Changing a nanobody against a YbjN domain-containing protein

The binder covers a face of beta strands on its target, a YbjN domain-containing protein from Planctomycetota. The strands mix hydrophobic and charged side chains, and they are bordered by a short helical stretch and by loops rich in acidic residues. The binder is a nanobody (VHH) of 118 residues. All structures and binding outcomes here come from computational prediction, not from measurement.

Target sequence: MAMTFAELVGRIAEIGCDFRASREHNEVVVAVPTTHYIDPHDNEKSLLLHVMLQEEGRMLRICVPEVYAIGEFEHRGAMCEAMLAANWRVRVASYILDESDGEVRVVSDTPLEDGVATSKQLSRTLTLVAWTVDQFDPVIREAGKSGTIDFKAIDEQVRSEAPGPRRRKSRSKRERRELADLIKAAGGVEGLRKLLEDNNL

Starting binder sequence: QVQLVESGGGLVQPGGSLRLSCVDSRSTSRIYWMNWYRQAPGKERELVAALNLFGNTNYADSVKGRFTISRDNAKNTVYLQMRDLKPEDTAVYYCNLWRKSDFNDDPWGQGTQVTVSS

The predicted pose of the binder on its target:
């Protein structure tokens, strides 16, 4: 019995992080602050992690899109090597390159099959994905700019503790009511899963 | 404050085409979902097309194959290309953009009217 979207939403809500769930878009997004990485699209020290169930709930994907546009860097080969070196040092997260347009993503794909991810597994994976992007950014960016790959700096950064997901300050009155109504109408995580399944959603 | 400006609507004959545009001139926050909704008189607002950062699209069944959502490389302008328009496409069309900085902040613009009649 595969994980449902309703179960995913309930498990992420248990974490207490800042998130937005959407059945229409079939995803949950989570905001995580960063120490080093600056999102080039808004100059903000934060990441947006996209959490998706694929293959009818048999695959869990956590993804940070557009981490880098590799074509903006002079030393693309060194940058790719630095990203592979980062991949060697982490579990559950990987840098990947779309060579057709130069987009670099960081992804974590977890087969669930007939199982489910727990809130602790989700929290740990979200933290590790965000930590990977944040901690390796200085070394990877420098490799792209100068062609110099500092493997000792990569090893030192592996020891650093990752930031957690962004805490939500408050939700609007409407949003709080909508979220509460969704969870309440479904009878919690299991009730929400059944509701979504019964309506082919 | 976010201020959205939709444009490109108008009166068109059945089978015609229109291209809607949506510009957000006030926000620097990253947009991760770009949505077009429509609302006909006396009906609920409905999702027509959506596009995310991965290139994934979602279309209402009634517009599949006729409408195309897209964005420019600057990612500040969202388009809805509408082809083979039908009288049932008559509605006010609204752009709705979801932003990273505040998940509670998804305001609506004033919309742009599309009228399809012979």
């Amino acid at each position: 019995m595969a994980m449902t979207f309703a179960e995913l939403v309930g498990r992420i809500a248990e974490i207490g992080c800042d998130f937005r769930a959407s059945r229409e878009h079939n995803e949950v997004v989570v905001a995580v602050p960063t120490t080093h990485y600056i999102d080039p699209h808004d100059n903000e020290k934060s990441l947006l992690l996209h959490v998706m169930l694929q293959e009818e709930g048999r695959m869990l994907r956590i993804c940070v899109p557009e981490v880098y546009a590799i074509g903006e860097f002079e030393h693309r080969g060194a940058m790719c090597e630095a990203m592979l070196a980062a991949n060697w040092r982490v579990r559950v997260a990987s840098y990947i390159l779309d060579e057709s347009d130069g987009e670099v993503r960081v992804v974590s794909d977890t087969p669930l099959e007939d199982g489910v991810a727990t809130s602790k597994q989700l929290s740990r994976t979200l933290t590790l994905v965000a930590w990977t992007v944040d901690q390796f950014d200085p070394v990877i960016r420098e490799a792209g700019k100068s062609g110099t790959i500092d493997f000792k700096a990569i090893d030192e950064q592996v020891r650093s503790e990752a930031p957690g997901p962004r805490r939500r300050k408050s939700r609007s009155k409407r949003e709080r009511r909508e979220l509460a109504d969704l969870i309440k109408a479904a009878g919690g995580v299991e009730g929400l899963r059944k509701l979504l399944e019964d309506n082919n959603l | 404050q976010v201020q959205l400006v939709e444009s490109g609507g108008g009166l068109v004959q059945p089978g015609g085409s229109l291209r809607l545009s949506c510009v957000d001139s006030r926000s620097t926050s990253r947009i991760y979902w770009m949505n077009w909704y429509r609302q006909a008189p006396g009906k609920e607002r409905e999702l027509v097309a959506a596009l995310n950062l991965f290139g994934n699209t979602n279309y209402a069944d009634s517009v599949k194959g006729r409408f195309t959502i897209s964005r420019d490389n600057a990612k500040n302008t969202v388009y809805l290309q509408m082809r083979d328009l039908k009288p049932e496409d008559t509605a006010v069309y609204y752009c709705n953009l979801w932003r990273k900085s505040d998940f509670n902040d998804d305001p609506w613009g004033q919309g742009t009217q599309v009228t399809v009649s012979s």

Numbering runs sequentially along each chain and follows no antibody scheme. Every change is made to the binder, and the residues it touches belong to the target. Each trial is built on and compared with the reference, the best design so far, which is at first the starting sequence.

Trial 1. The change is arginine 30 to serine, in CDR1. Arg30 forms salt bridges with the target's Asp39 and Glu66, lies against His41 and Asp42, and makes hydrogen bonds involving the backbone with Asp42 and Pro65. Following the change, the complex shows improved predicted binding, and this design becomes the reference. Ser30 only grazes His41. Elsewhere, binder Trp33 gains contact with Arg20, Ser22 and Val29, while binder Trp98 leaves Ser22 and His25. Giving up salt bridges may cost little on an exposed loop, and the smaller residue perhaps lets CDR1 settle better on the strands.

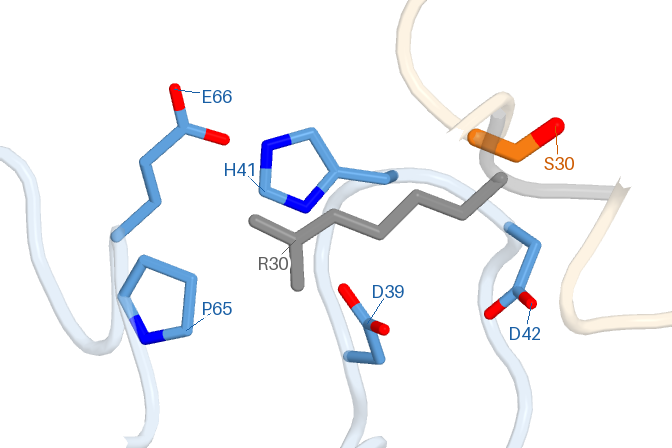
Arginine 30 to serine beside target Asp39, His41, Asp42, Pro65 and Glu66, with the old side chain gray, the new one orange and target residues blue. Throughout, dashed lines are the polar contacts of just the one model drawn; some don't hold up in repeat predictions, and the text doesn't count them.

Trial 2. The change is asparagine 52 to aspartate, in CDR2, where Asn52 hydrogen-bonds to the target's Glu27. The new sequence is predicted to bind with about the same tightness, and the reference stays. Asp52 puts a negative charge close to Glu27. That would ordinarily be unfavorable, and the contacts do not explain why it is tolerated.

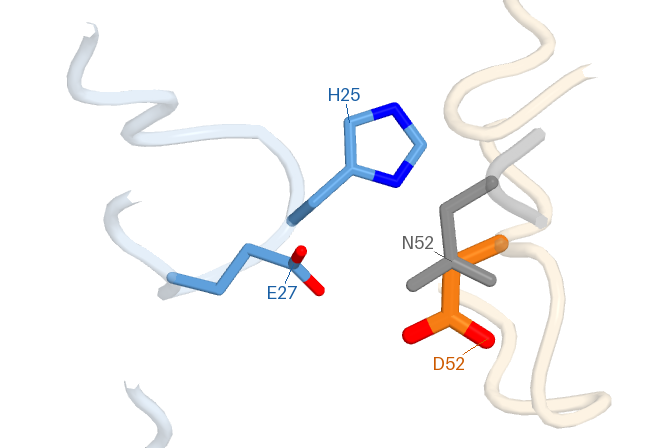
Asparagine 52 to aspartate, with target His25 and Glu27.

Trial 3. The change is serine 101 to tyrosine, in CDR3. Ser101 has no lasting contact with the target. In the prediction, this makes the binder far less potent at binding than the reference, and it is dropped. The model cannot place the variant reliably, so there are no new contacts to read. A large ring may be hard to fit between binder Lys100 and Phe103, which both engage the target.

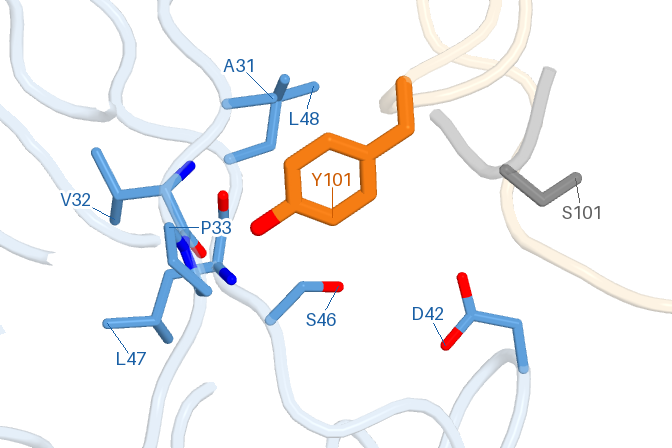
Serine 101 to tyrosine, overlaid on the reference pose near target Ala31, Val32, Pro33 and Ser46.

Trial 4. The change is tryptophan 33 to asparagine, in CDR1. Trp33 rests on the target's Arg20, Ser22, His25, Glu27 and Val29, and hydrogen-bonds to Glu27. The change seems to hurt predicted binding and is not kept. Asn33 merely brushes Ser22, His25 and Glu27, and binder Phe103 loses its backbone hydrogen bond to Arg20. Binder Leu53 and Trp98 pick up His50 and Ser22, respectively, but this apparently cannot replace an indole that supplies both a broad surface and a hydrogen bond donor.

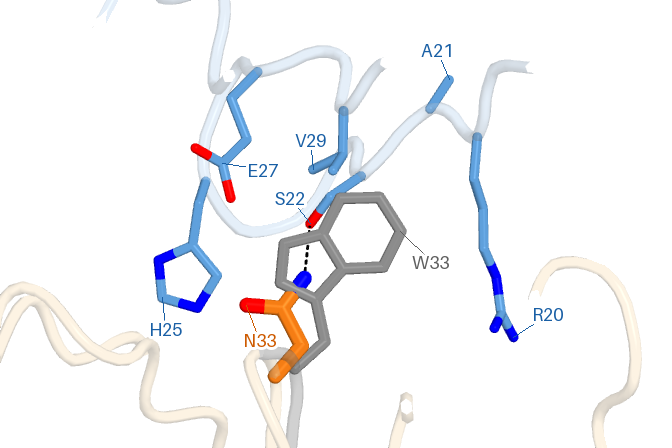
Tryptophan 33 to asparagine, with target Arg20, Ser22, His25, Glu27 and Val29.

Trial 5. The changes are asparagine 35 to arginine, asparagine 52 to tyrosine and phenylalanine 103 to isoleucine. Asn35 touches and hydrogen-bonds to the target's His25, and Asn52 bonds to Glu27. Phe103 lies against Asp18, Phe19, Arg20, Val29, Ala31 and Leu48, with its backbone bonded to Arg20. Following these changes, the complex shows severely impaired predicted binding, and the reference stands. No dependable pose emerges. Crowding near the target's helix or loss of the flat ring at 103 could be responsible, but this trial cannot separate them.

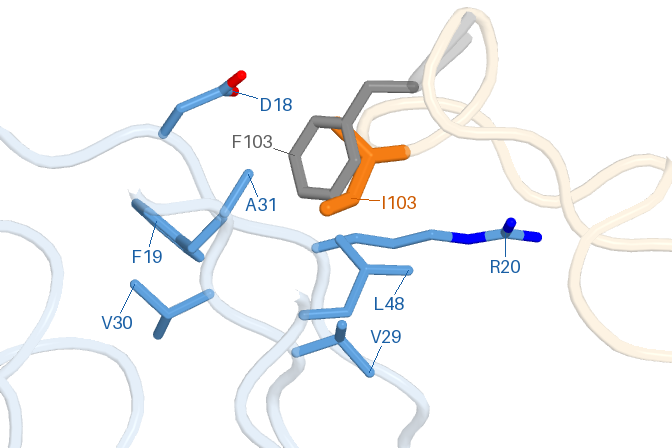
Phenylalanine 103 to isoleucine, with target Asp18, Phe19, Arg20, Val29, Ala31 and Leu48.

Trial 6. The change is asparagine 52 to tyrosine alone, again replacing the hydrogen bond partner of the target's Glu27. This sequence is predicted to bind far more loosely and is set aside. Its placement on the target is uncertain. This change is therefore enough to produce a loss like that of trial 5, though the other changes there are not cleared. Since aspartate is tolerated, size probably matters more than charge at 52.

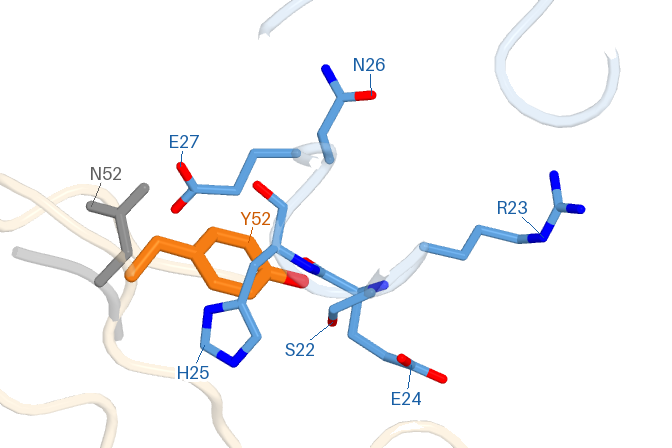
Asparagine 52 to tyrosine, overlaid on the reference pose near target Glu24, His25, Asn26 and Glu27.

Trial 7. The change is serine 30 to asparagine. Ser30 has only slight contact with the target's His41. The prediction suggests a binder less potent than the reference, which is retained. Asn30 just reaches Asp42, and the binder shifts. Its Leu53, Phe54 and Trp98 gain His41, Glu66 and Ser22, respectively, but Trp33 gives up the contacts it gained in trial 1. Even a modestly larger residue at 30 may disturb how CDR1 sits.

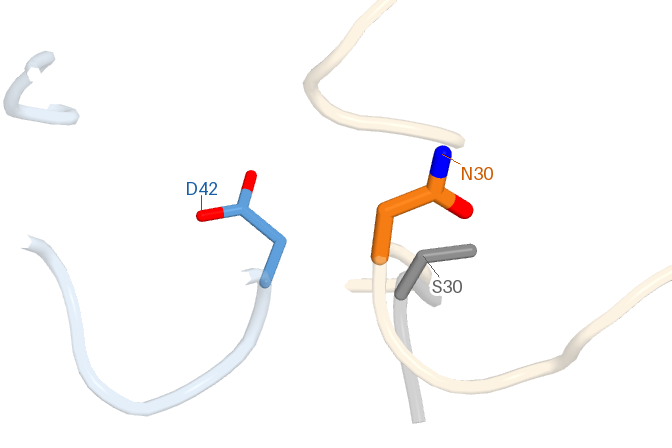
Serine 30 to asparagine near target Asp42, with the earlier binder overlaid on the new pose.

Trial 8. The change is asparagine 58 to lysine, in CDR2. Asn58 hydrogen-bonds to the backbone of the target's Glu24. The change seems to hurt predicted binding badly and is discarded. The model finds no convincing arrangement of the complex. Although a lysine might be expected to suit a nearby glutamate, the existing bond is to the main chain, which a short amide probably reaches better than a long, flexible amine.

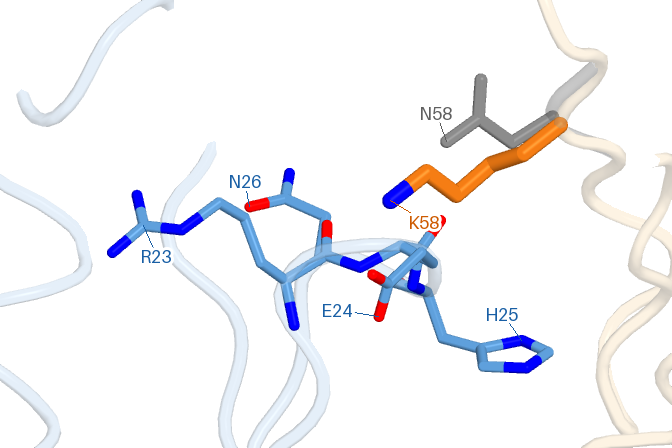
Asparagine 58 to lysine, overlaid on the reference pose near target Arg23, Glu24, His25 and Asn26.

Trial 9. The changes, all in CDR1, are serine 29 to asparagine, tyrosine 32 to methionine and methionine 34 to histidine. Ser29 lies against the target's His41, Tyr32 covers Leu48 and His50, and Met34 grazes His25. With these changes, predicted binding is greatly impaired, and the reference is unchanged. No trustworthy pose is available. Losing the ring at 32 may matter, as may a polar residue at 34, which usually points into a nanobody's core, but no single change can be blamed.

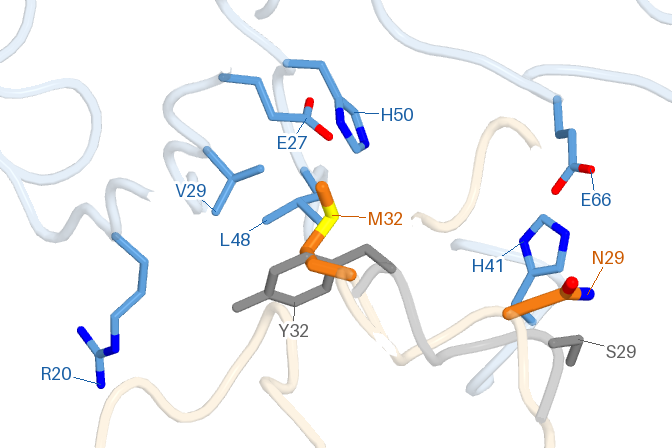
Tyrosine 32 to methionine and serine 29 to asparagine, overlaid on the reference pose near target His41, Leu48 and His50.

Trial 10. The change is phenylalanine 54 to tyrosine, in CDR2. Phe54 sits against the target's His50, Met52, Cys63, Pro65 and Arg105. The new sequence is predicted to bind more tightly and becomes the reference. The pose moves, and Tyr54 now touches His41, His50, Pro65 and Glu66, with a hydrogen bond to His50. Binder Ser30 gains Asp42, Leu53 gains His41 and Asn58 bonds to His25, while Trp33 loses its packing on Arg20, Ser22 and Glu27. The hydroxyl plausibly favors a more polar setting for the ring, although the gain may come from the whole rearrangement.

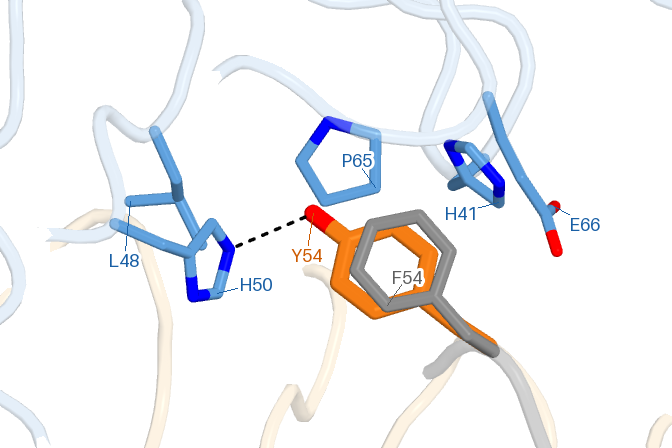
Phenylalanine 54 to tyrosine near target His41, His50, Pro65 and Glu66, with the earlier binder overlaid on the new pose.

Trial 11. The change is serine 101 to tyrosine, this time on the reference carrying Tyr54. Here Ser101 lightly touches the target's Arg166. The variant is predicted to be less potent at binding and is not carried forward. Tyr101 lies against Ala31, Pro33 and Ser46 and bonds to the backbone of Val32, and binder Ser30 gains a bond to Glu44. However, binder Phe103 loses Ala31 and Leu48. The added ring seems to compete with Phe103, which would also fit the larger loss in trial 3.

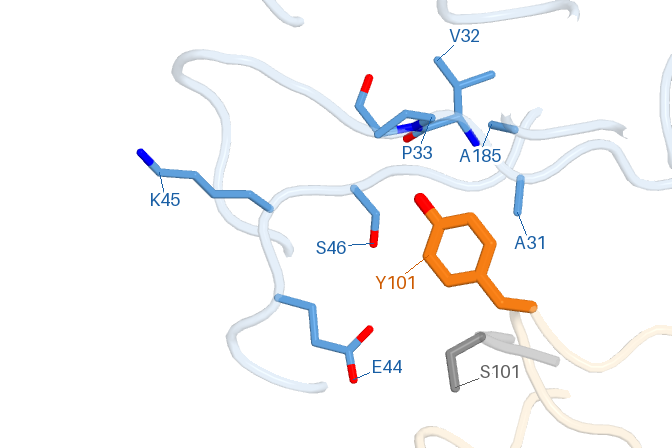
Serine 101 to tyrosine, with target Ala31, Val32, Pro33 and Ser46.

Trial 12. The changes are threonine 28 to isoleucine, serine 29 to leucine and serine 30 to arginine. Thr28 and Ser29 skim the target's Glu44, and Ser30 rests on Asp42. Together they seem to hurt predicted binding greatly, and the reference holds. Ile28 and Leu29 find no stable partner, while Arg30 touches His41 and forms a salt bridge with Glu66. The pose shifts, restoring the packing of binder Trp33 but pulling Leu53 and Tyr54 off His41 and breaking the Tyr54 bond to His50. The result agrees with trial 1, though the new hydrophobic residues may share responsibility.

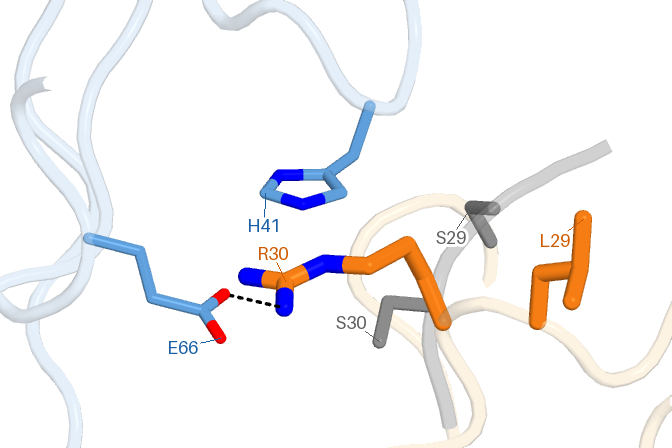
Serine 30 to arginine and serine 29 to leucine near target His41 and Glu66, with the earlier binder overlaid on the new pose.

Trial 13. The changes are leucine 53 to tyrosine, tyrosine 54 to phenylalanine and phenylalanine 103 to tyrosine. Leu53 touches the target's His41, Tyr54 bonds to His50 and touches His41, Pro65 and Glu66, and Phe103 covers the strand patch from Asp18 to Leu48. Following these changes, the complex shows improved predicted binding, and the design becomes the reference. In a shifted pose, Tyr53 lies on Pro65 and Glu66 and hydrogen-bonds to Glu66 and Glu103 of the target. Phe54 returns to its original site. Binder Tyr103 keeps most of the old packing and adds bonds to Asp18 and the backbone of Asp18 and Phe19, while Ser30 now bonds to Glu66. Pairing hydroxyls with acidic groups is a likely benefit, but the credit belongs to the set.

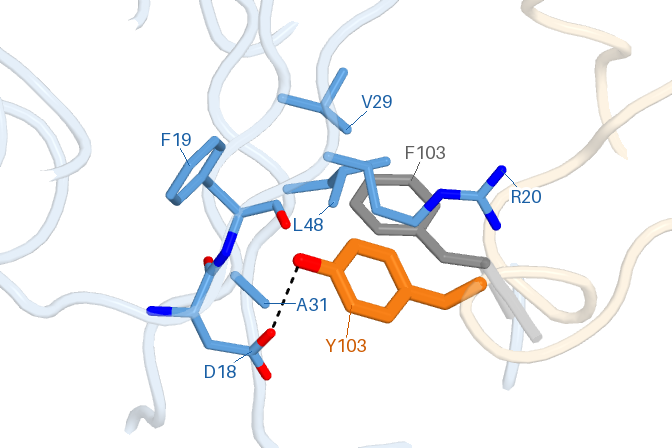
Phenylalanine 103 to tyrosine near target Asp18, Phe19, Arg20, Ala31 and Leu48, with the earlier binder overlaid on the new pose.

Trial 14. The changes are serine 29 to isoleucine, asparagine 35 to glutamine and tyrosine 53 to phenylalanine. Ser29 touches the target's His41, Asn35 bonds to His25, and Tyr53 bonds to Glu66 and Glu103. This sequence is predicted to bind much more loosely and is not adopted. The model gives no reliable placement. Each change removes or repositions a polar group at the interface, so any of them could contribute.

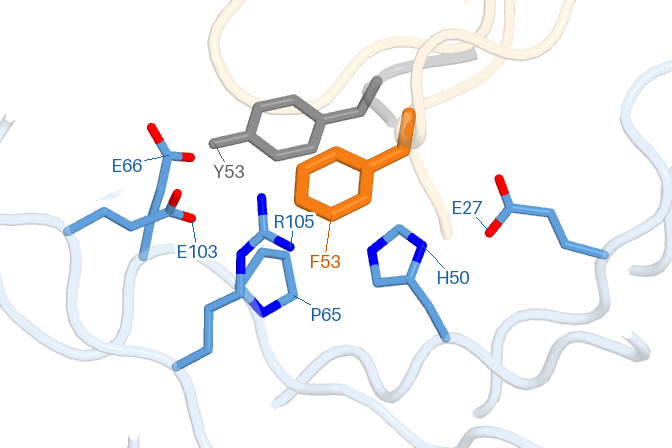
Tyrosine 53 to phenylalanine, overlaid on the reference pose near target Pro65, Glu66 and Glu103.

Trial 15. The change is lysine 100 to leucine, in CDR3. Lys100 forms salt bridges with the target's Asp39 and Asp42, bonds to Ser46 and lies along His41, Leu47 and Leu48. The prediction makes this binder far less potent than the reference, which stays. The complex has no well-defined pose. Leucine can mimic part of lysine's hydrocarbon stem, but it offers the aspartates no countercharge, which probably explains the loss.

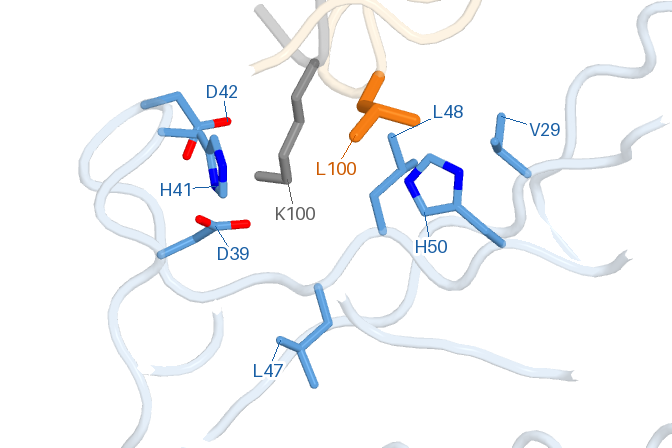
Lysine 100 to leucine, overlaid on the reference pose near target Asp39, His41, Asp42, Leu47 and Leu48.

Trial 16. The change is tyrosine 103 to threonine. Tyr103 hydrogen-bonds to the target's Asp18, Phe19 and Arg20 and also covers Ala31 and Leu48. The change seems to hurt predicted binding and is not retained. Thr103 keeps no consistent contact, and binder Ser29 loses His41. Threonine has a hydroxyl but appears too short to reach the patch that both phenylalanine and tyrosine cover.

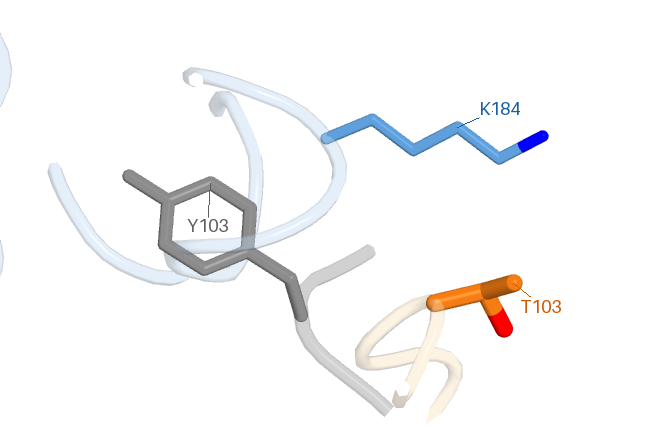
Tyrosine 103 to threonine with target Lys184, the earlier binder overlaid on the new pose.

Trial 17. The change is tyrosine 53 to phenylalanine alone. Tyr53 rests on the target's Pro65 and Glu66 and bonds to Glu66 and Glu103. Following this change, the complex shows sharply impaired predicted binding, and the reference remains. Phe53 keeps the packing but loses the hydrogen bonds, and binder Lys100 no longer lies against Asp39, Asp42 or Leu47. Only the hydroxyl differs, so it likely anchors this part of the interface. Its removal could also account for trial 14.

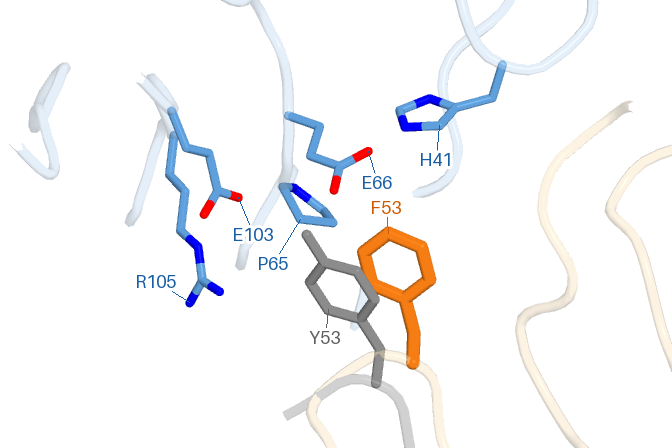
Tyrosine 53 to phenylalanine, with target Pro65, Glu66, Glu103 and Arg105.

Trial 18. The change is serine 30 to glycine. Ser30 hydrogen-bonds to the target's Glu66. This sequence is predicted to bind more loosely and is left aside. Gly30 makes only faint contact with His41 and Glu66, and binder Ser29 loses His41, although Tyr103 gains a bond to the Arg20 backbone. Smallness alone seems insufficient, since glycine lacks the hydroxyl and may loosen the loop.

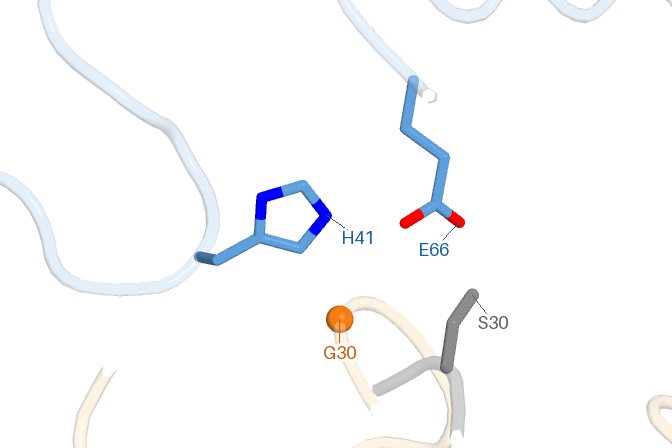
Serine 30 to glycine, with target His41 and Glu66.

The best design overall is that of trial 13. It differs from the start by arginine 30 to serine, leucine 53 to tyrosine and phenylalanine 103 to tyrosine. It is predicted to bind far better than the start, and its interface is modelled with confidence.

Final binder sequence: QVQLVESGGGLVQPGGSLRLSCVDSRSTSSIYWMNWYRQAPGKERELVAALNYFGNTNYADSVKGRFTISRDNAKNTVYLQMRDLKPEDTAVYYCNLWRKSDYNDDPWGQGTQVTVSS

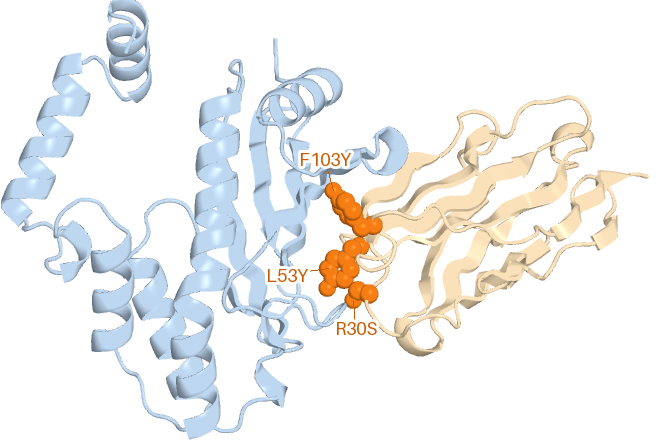
The whole final complex, with the target pale blue, the binder pale orange and the side chains that differ from the start as orange spheres.

Against this target, the predictions favor aromatic side chains over the strands and well-placed polar groups at their edges. Binder Trp33 covers the region around the target's His25, Glu27 and Val29, and a ring at binder position 103 covers the patch by Asp18, Arg20 and Ala31. Position 54 accepts phenylalanine or tyrosine near His50, depending on its neighbors. The target's acidic groups call for a tyrosine hydroxyl at 53, facing Glu66 and Glu103, and a lysine at 100, between Asp39 and Asp42. Serine is the best residue tried at 30. Near the target's Glu24, His25 and Glu27, the predictions favor short polar residues at 52 and 58, and Asn35 supplies a further bond, though it is never changed alone. They argue against tyrosine at 52 or 101, lysine at 58, small replacements for the rings at 33 and 103, and removal of the charge at 100 or the hydroxyl at 53.